# Design review: a minibinder for a putative pre-16S rRNA nuclease

A leucine on one of the target's helices marked the centre of this site, offering a hydrophobic surface with charged residues farther out. The target was a putative pre-16S rRNA nuclease from unclassified Chloroflexota, and the binder was a 93-residue minibinder. All structures were modelled, and every verdict on binding was a prediction drawn from them, not a measurement.

Target sequence: MRFLCLDLGRKRIGVAMSDETRLIATPIGTIQVRNQEQVFQEIVRLVETHQAVRLILGLPLRLNGQEGIESNRARTFAADLENYLSIPIDFMDERLTSVEAERIMLEAGVKRNKRRAKIDATAAALILQAYLDAERHSLKG

Starting binder: DEEEEDEDEDEEDDEKELEKIKEFMKLMNQLFDLLKDAVEGGEEDKEELKKVIKKIKKVSKEMDKEDVIIILVFFIIKFRRFKERFKEKKKKQ

This is the structural model for those sequences.
């Protein structure tokens, strides 16, 4: 029973999938955004092909934890997408993984301006990995 | 024009890179578990640690540098948070 994760972008959406035991997240690709209907149909196909039982969306909150333009867009996207899916949609707060990661990458001299399909899918995989790690810690233990 | 041709070539390379990223993620999770066990006072398995690190180095040479760095950063953060919680536990005792 796999989880699917999306890293929402305006031009590209990164896609990742868990293994059957939900221990390891891996990238599986990117959806090129042409229009919302096309995107939703591709998501439905991914859910069906991989028999995903939950969809995770990254939630880009502001650093102080408040909603903003981007997080509101993510919530609207989810609300519209629910009409196409029979599986639940859950959110993953991106603040800690995004801010700290950017700081470390800047210190290491890694360029921030490069956005490629593989990078978006990797970001989705890292969001999903953080979600899986958090869920394991919350289960009765 | 040039963008379409680049996208076709990049798509095939991207699929190969995604498979390398998948393997790298698995190895990094194995490394994290070994390091976590060593910190918690478990037996340090130096031979298994060396094997996993060797595999990580091999796979990383075949990957784009940006993918390697992004994934390493994620696991560095994960391990840092683990160590912080472990130090807080020892400080209270």
């Amino acid at each position: 029973m796999r989880f699917l994760c999306l890293d929402l972008g305006r031009k590209r959406i990164g896609v990742a999938m868990s293994d059957e035991t939900r221990l390891i997240a891996t990238p599986i690709g990117t959806i090129q955004v042409r229009n919302q209907e096309q995107v939703f149909q591709e998501i439905v196909r991914l859910v069906e092909t991989h028999q995903a039982v939950r969809l995770i969306l990254g939630l880009p909150l502001r650093l102080n934890g408040q909603e903003g333009i981007e997080s509101n867009r993510a919530r609207t996207f989810a609300a519209d997408l629910e009409n196409y899916l029979s599986i639940p949609i859950d959110f993953m707060d991106e603040r800690l993984t995004s801010v700290e990661a950017e700081r470390i990458m800047l210190e290491a001299g890694v360029k921030r301006n490069k956005r490629r399909a593989k990078i978006d899918a990797t970001a989705a995989a890292l969001i999903l990995q953080a979600y899986l790690d958090a869920e394991r810690h919350s289960l009765k233990g | 024009d040039e963008e379409e041709e680049d996208e076709d070539e990049d798509e095939e390379d991207d699929e190969k890179e995604l498979e390398k990223i998948k393997e790298f993620m698995k190895l990094m999770n194995q490394l994290f578990d070994l390091l976590k066990d060593a910190v918690e006072g478990g037996e340090e398995d130096k031979e298994e640690l060396k094997k996993v690190i060797k595999k990580i180095k091999k796979v990383s040479k075949e990957m784009d540098k940006e993918d390697v760095i992004i994934i390493l950063v994620f696991f560095i953060i994960k391990f840092r948070r683990f160590k912080e919680r472990f130090k807080e536990k020892k400080k209270k005792q």

That leucine, target L126, initially met M25 from binder helix 1 and F74 from binder helix 3. Helix 1 also ran along target I24, T26 and P27. Below, residues belong to the binder unless marked as the target's. Each candidate was built on and compared with the incumbent, the best design up to that point.

## L18K and E66Y

L18K with E66Y was predicted to bind more weakly than the starting design. L18 had rested on target P27, while E66 only grazed target K111 and I119. The candidate could not be placed reliably, so no new contacts explained the loss, though a charge beside the proline may have been unfavourable.

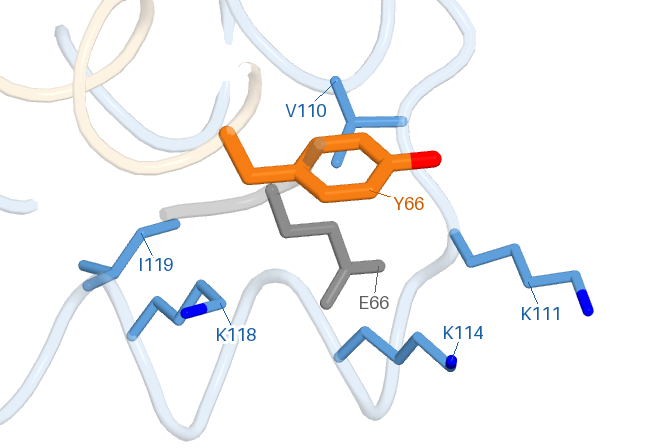
E66Y is shown with target V110, K111, K114, K118 and I119, with the old side chain in gray, the new one in orange and target residues in blue. The close-ups each come from a single predicted structure, whose polar contacts are dashed; some don't hold up in repeat predictions, and the text doesn't count them.

## E17D and K78Q

E17D and K78Q brought a predicted gain, and this candidate became the incumbent. The shorter D17 gave up contact with target K118, and Q78 replaced a salt bridge to target D133 with a hydrogen bond. R80 also ceased to sit near the like-charged target R103. Reduced repulsion may have helped, but neither edit was tested alone.

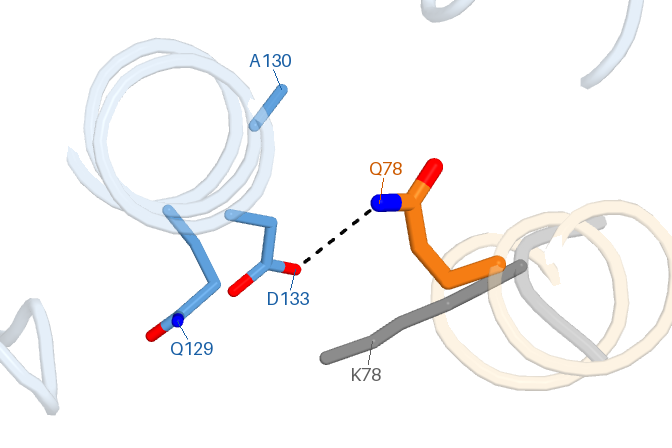
K78Q is shown with target Q129, A130 and D133.

## L18R, K22L, N29Q and I69Q

Combining L18R, K22L, N29Q and I69Q gave a predicted loss. In the incumbent, L18 lay against target P27 and I28, K22 against target T26, and I69 against target V110. N29 touched target I24 and hydrogen-bonded to target Q129. With all four changed and no dependable pose, the cause remained open.

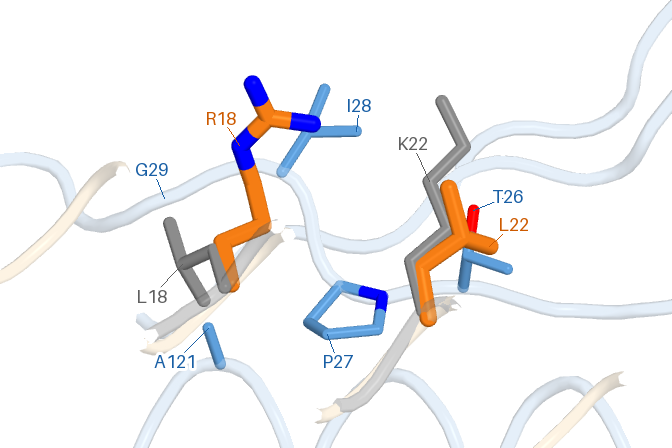
L18R and K22L are overlaid on the earlier pose, near target T26, P27 and I28.

## V73W and R81P

The candidate carrying V73W and R81P was predicted to bind far more weakly. V73 had sat against target A101 and I104, and R81 had brushed target L96. No trustworthy pose emerged. Tryptophan may have been too bulky, or proline, which lacks a backbone hydrogen-bond donor, may have disrupted helix 3.

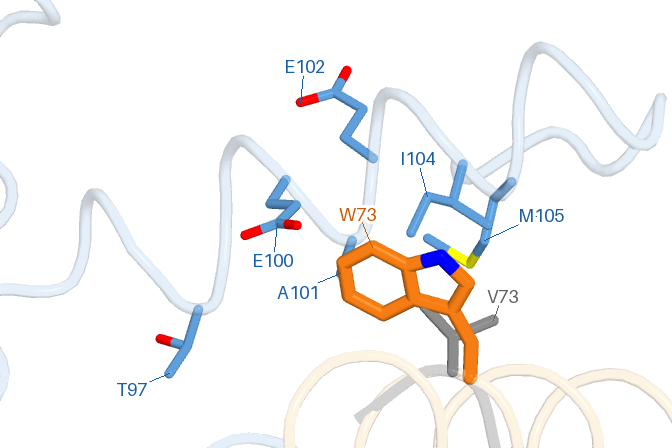
V73W is overlaid on the earlier pose, near target A101, E102 and I104.

## D67I and I70M

D67I and I70M produced a large predicted gain, and both were carried forward. D67 had only skimmed target K118, I119 and T122, whereas I67 settled against them. I70 had touched target M105 and R112, while M70 reached among target E102, R103, L106, I119, T122, A123 and L126.

The binder shifted, bringing I71 onto target L126, V73 onto target E102, and E66 into a salt bridge with target R115. Contacts from I69, V73 and I77 to target V110, I104 and E100, respectively, were lost. Replacing a carboxylate with hydrocarbon and adding a flexible methionine plausibly seated helix 3 better between the target's helices, though the credit belonged to the pair.

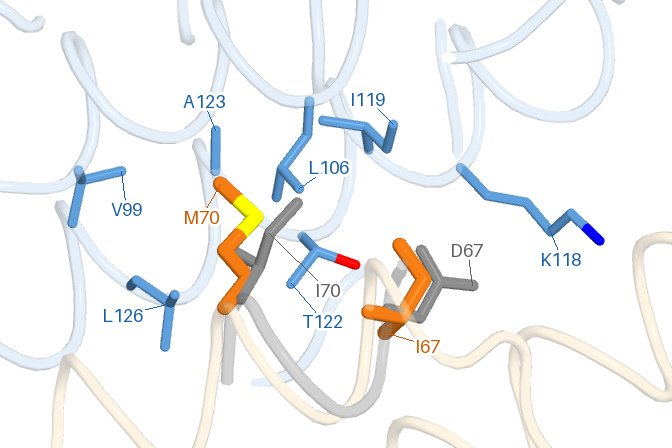
I70M and D67I are shown with target L106, K118, I119, T122, A123 and L126.

## L18S and K22L

L18S with K22L left predicted binding about the same, so the incumbent stayed. S18 lost the leucine's contacts with target P27 and I28, while L22 lay on target T26 as the lysine had. New packing of D64 on target R115 and F74 on target T97 may have compensated.

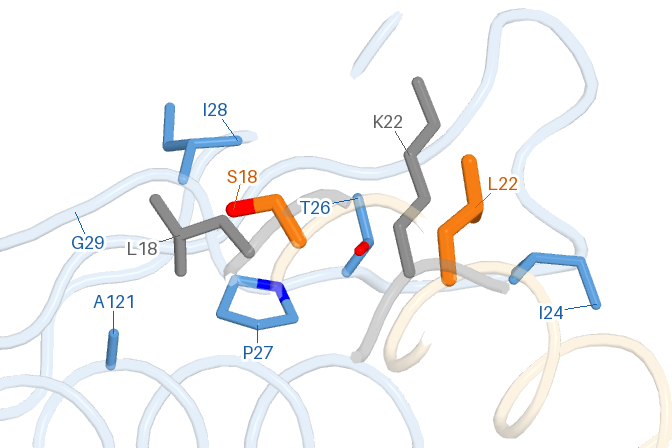
L18S and K22L are shown with target T26, P27 and I28.

## M25V and D64K

M25V and D64K led to a large predicted loss. M25 had covered target L126 and Q129, and the loop residue D64 had formed salt bridges with target R115 and K118. The new pose was uncertain. Valine's shorter reach and a lysine facing positive charges were both plausible causes.

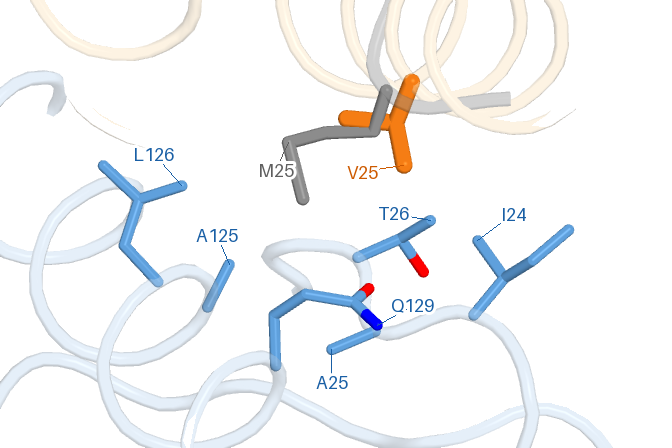
M25V is overlaid on the earlier pose, near target A125, L126 and Q129.

## M25H, N29H, V73N and R81M

Together, M25H, N29H, V73N and R81M made little predicted difference and were not kept. H25 left target L126 but hydrogen-bonded to target Q129 and the backbone of target A25. H29 lay against target L23 and I24, without the former bond to target Q129. N73 added a hydrogen bond to target E102, while M81 lost one to the backbone of target L96. The new polar contacts may have roughly repaid what was lost.

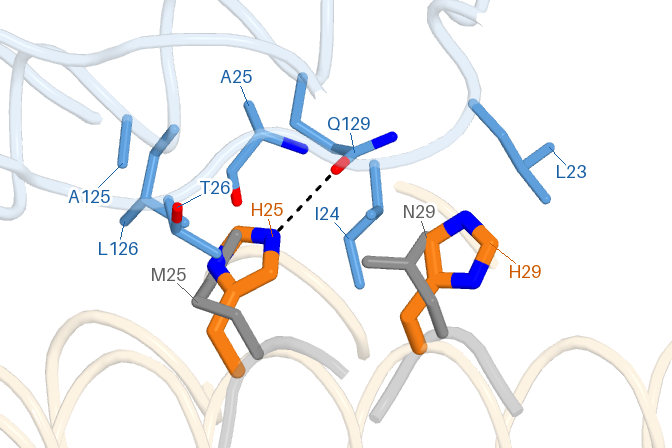
M25H and N29H are shown with target L23, I24, A25, L126 and Q129.

## M25W, K26Y, N29H and I71H

With M25W, K26Y, N29H and I71H, the candidate was predicted to bind far more weakly. K26 and N29 had met target I24, M25 had met target L126 and Q129, and I71 had met target T122 and L126. No convincing placement was found. The added rings may have crowded the interface, or H71 may have been too polar beside the central leucine.

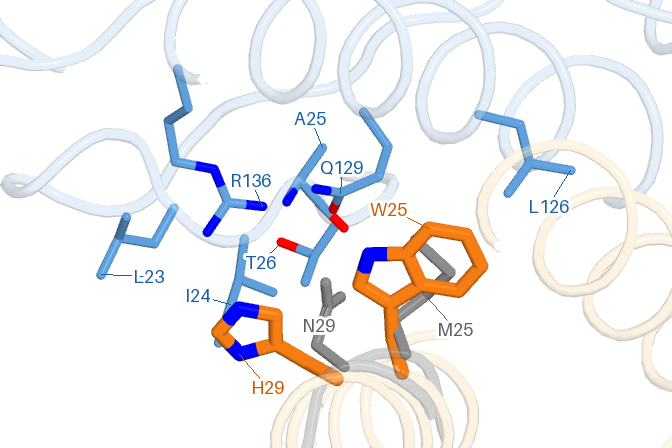
M25W and N29H are overlaid on the earlier pose, near target I24, A25, L126 and Q129.

## I21S and E66Q

Pairing I21S with E66Q caused a large predicted loss. I21 had leaned on target P27, while E66 had lain along target L106, V110 and I119 and paired with target R115. The binder adopted a different pose, with S21 just reaching target I119 and Q66 just reaching target N113. Losing a hydrophobic contact on one helix and a charge pair on the other may have unseated it.

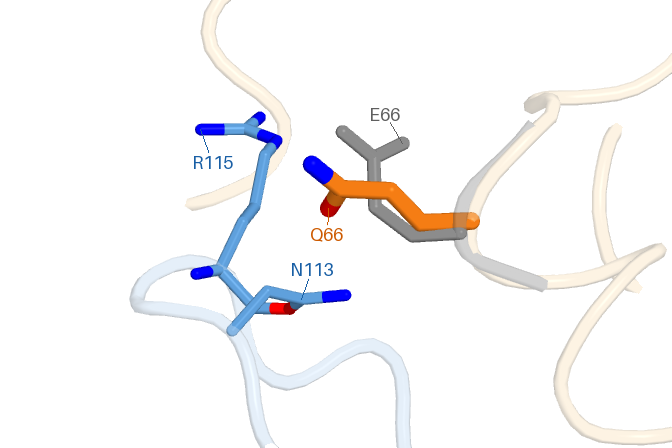
E66Q is shown with target N113 and R115, with the old binder overlaid on the new pose.

## K22G

K22G alone was predicted to bind more tightly and became the incumbent. K22 had rested on target T26, whereas G22 made only glancing contact with target T26 and P27. Elsewhere, M25 gained packing against target A125, and D64 against target R115. Glycine usually destabilises a helix, but here removing the side chain may have let its neighbours fit more closely.

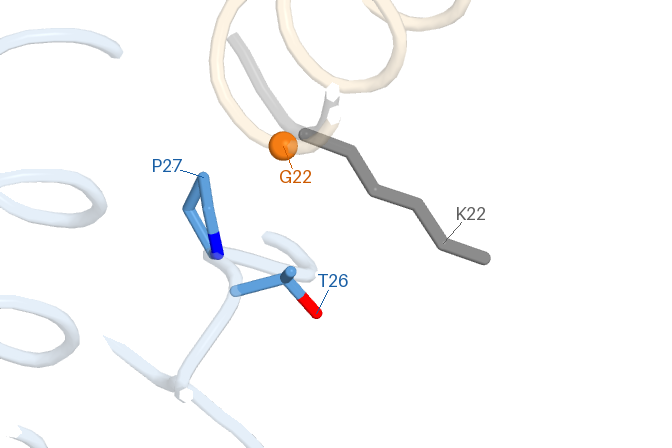
K22G is shown with target T26 and P27.

## F82W

F82W was predicted to bind about as well as the incumbent and was set aside. F82 had made no consistent contact. W82 reached target H137, but R85 lost its contact with that histidine, suggesting an even trade.

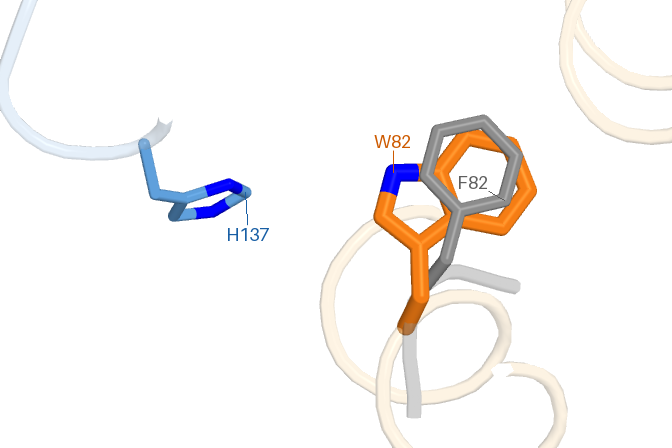
F82W is shown with target H137.

## E2N, E3D, D14F and E15Q

The edits E2N, E3D, D14F and E15Q yielded a predicted gain, and all were retained. D14 had hardly reached target K114, while F14 lay against target A117 and K118. Q15 newly brushed target I28, positions 2 and 3 stayed off the interface, and D33 gained a salt bridge to target R136. A ring against alanine and the hydrocarbon stem of lysine was a plausible benefit, but no candidate isolated it.

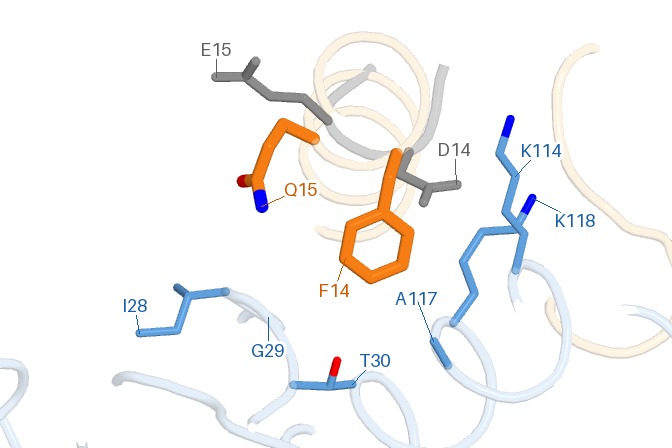
D14F and E15Q are shown with target I28, K114, A117 and K118.

## M25N and K46E

M25N with K46E was predicted to bind more weakly. N25 exchanged methionine's packing on target A125, L126 and Q129 for a hydrogen bond to the backbone of target A25. The D33 salt bridge and the contact of I67 with target T122 also disappeared. Position 46, on helix 2, had no regular target contact in either form, so lost packing at position 25 seemed the likelier cause.

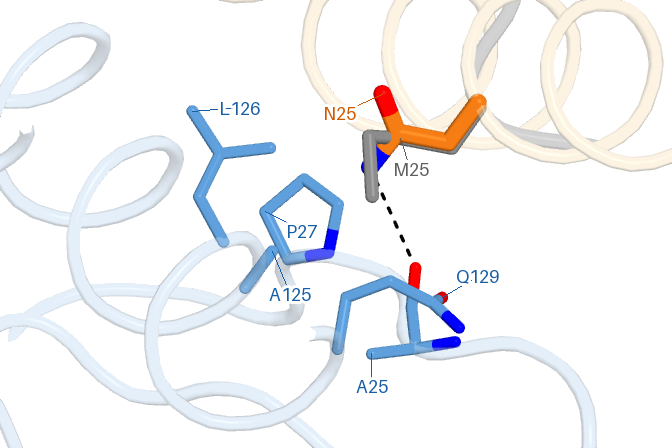
M25N is shown with target A25, A125, L126 and Q129.

## I69R and V73N

I69R and V73N brought no clear predicted change, and the incumbent stood. R69 lost the isoleucine's faint contact with target E102, while N73 hydrogen-bonded to that glutamate in place of valine's packing. I67 gained contact with target I119, but the salt bridges from D64 to target K118 and from E66 to target R115 were lost, perhaps cancelling any benefit.

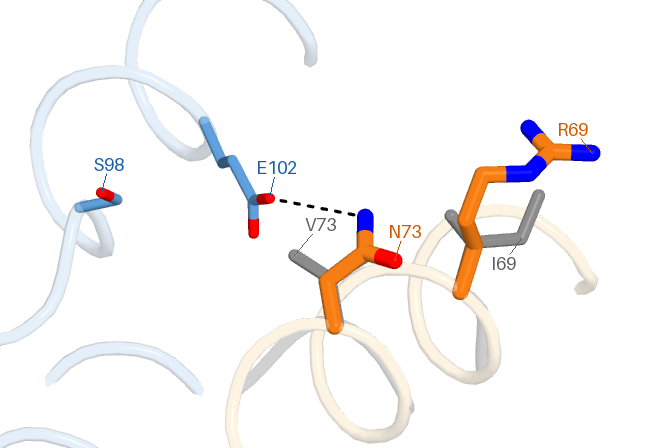
V73N and I69R are shown with target S98 and E102.

## K46E and F82W

After K46E and F82W, predicted binding was essentially unchanged, and neither was adopted. Neither position held a consistent target contact before or after, so the earlier contact between W82 and target H137 did not recur. The result also supported M25N as the source of the loss seen when it accompanied K46E.

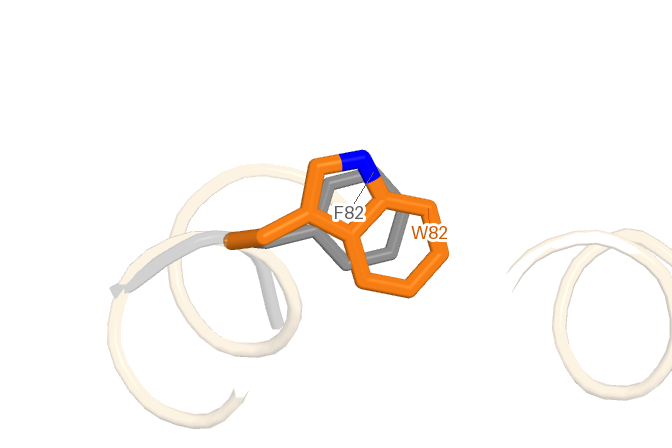
F82W is shown with no target residue near enough to draw.

## F74M

The single edit F74M gave a predicted loss. F74 had spanned target V99, L126, Q129 and A130, whereas M74 met target T97 and L126. The binder shifted, gaining some contacts through I67 and V73 but parting E66 from target L106 and R115, and I67 from target T122. The broad, rigid ring apparently positioned helix 3 better than a flexible chain did.

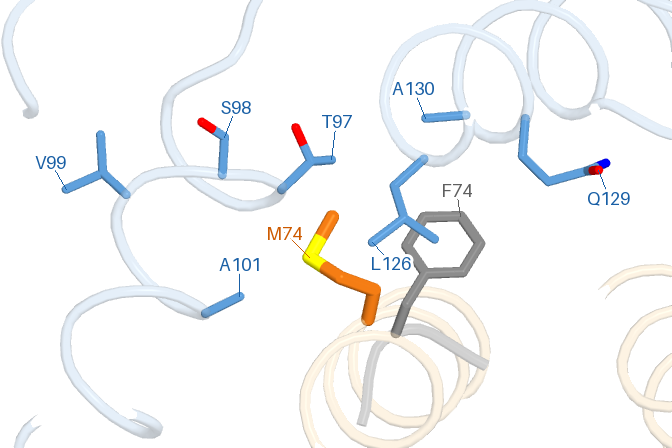
F74M is shown with target T97, V99, L126, Q129 and A130.

## E40M and I69R

E40M and I69R came out level with the incumbent in predicted binding and were dropped. M40 just reached target K140, where E40 had lacked a partner, and position 69 swapped a light touch on target E102 for one on target L106. R85 gained a hydrogen bond to target H137, while M70 left target E102. Both edited positions appeared peripheral.

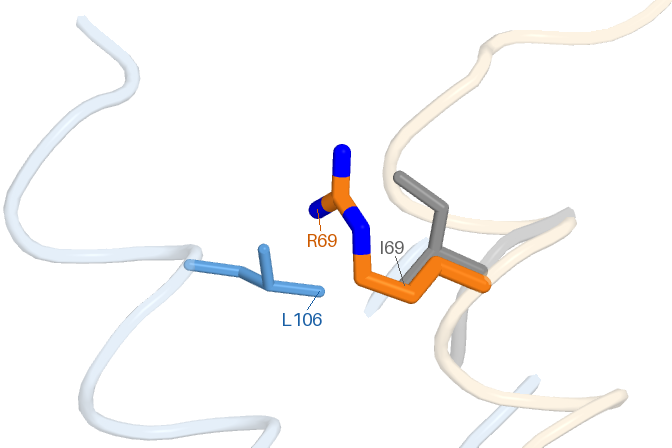
I69R is shown with target L106.

## V73N

On its own, V73N was predicted to be about neutral and did not displace the incumbent. Packing against target E102 again became a hydrogen bond, and D33 lost its salt bridge to target R136. Hydrogen bonds at an interface compete with water, which may explain the lack of a net benefit.

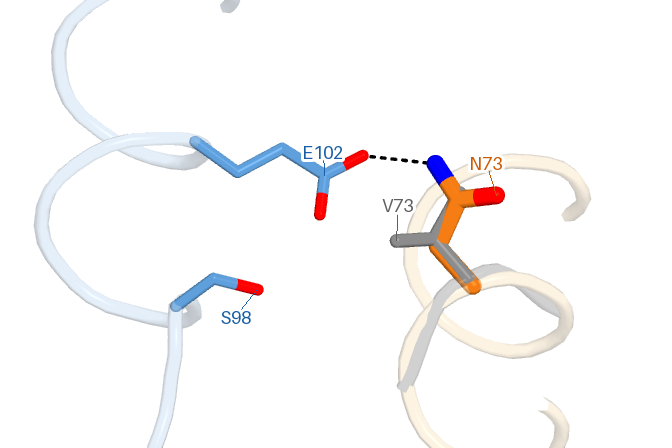
V73N is shown with target S98 and E102.

## The resulting design

The best design carried E2N, E3D, D14F, E15Q, E17D, K22G, D67I, I70M and K78Q. It was predicted to bind far more tightly than the start, and its interface was modelled with confidence.

Final binder: DNDEEDEDEDEEDFQKDLEKIGEFMKLMNQLFDLLKDAVEGGEEDKEELKKVIKKIKKVSKEMDKEIVIMILVFFIIQFRRFKERFKEKKKKQ

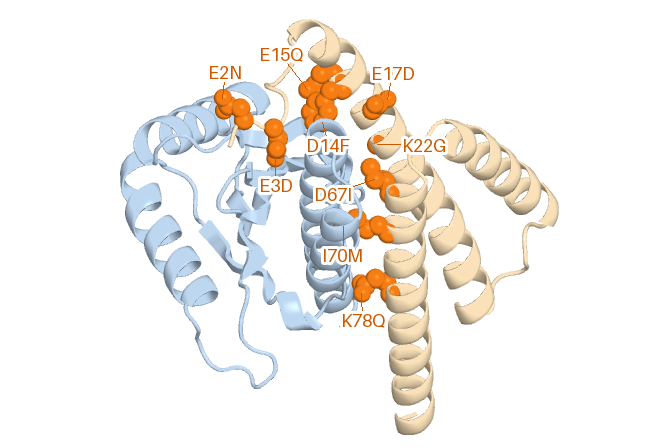
The final complex is shown with the target in pale blue, the binder in pale orange and the side chains that differ from the start as orange spheres.

## What this target wanted from a binder

The predictions favoured a hydrophobic core around target T122 and L126. On helix 3, that meant branched nonpolar residues at 67 and 71, a long, flexible methionine at 70, and an aromatic ring at 74. Helix 1 completed the core with M25, where histidine was tolerated in one combination but valine, tryptophan and asparagine all appeared in predicted losses.

Along the rest of helix 1, the favoured design placed L18 and I21 on target P27, glycine at 22 beside target T26, K26 and N29 on target I24, and F14 against target A117 and K118. Acidic residues suited the basic rim: D17, D64 and E66 paired with target K118 or R115, and D33 with target R136. The substitutions tried at 40, 46, 69 and 82 offered no predicted gain, and position 73 accepted valine or asparagine.

The clearest single edit to avoid was F74M. Less certainly, because the edits came in groups, the predictions also disfavoured positive charge at 18 or 64, polar residues at 21 or 71, loss of the charge at 66, tryptophan at 73 and proline within helix 3.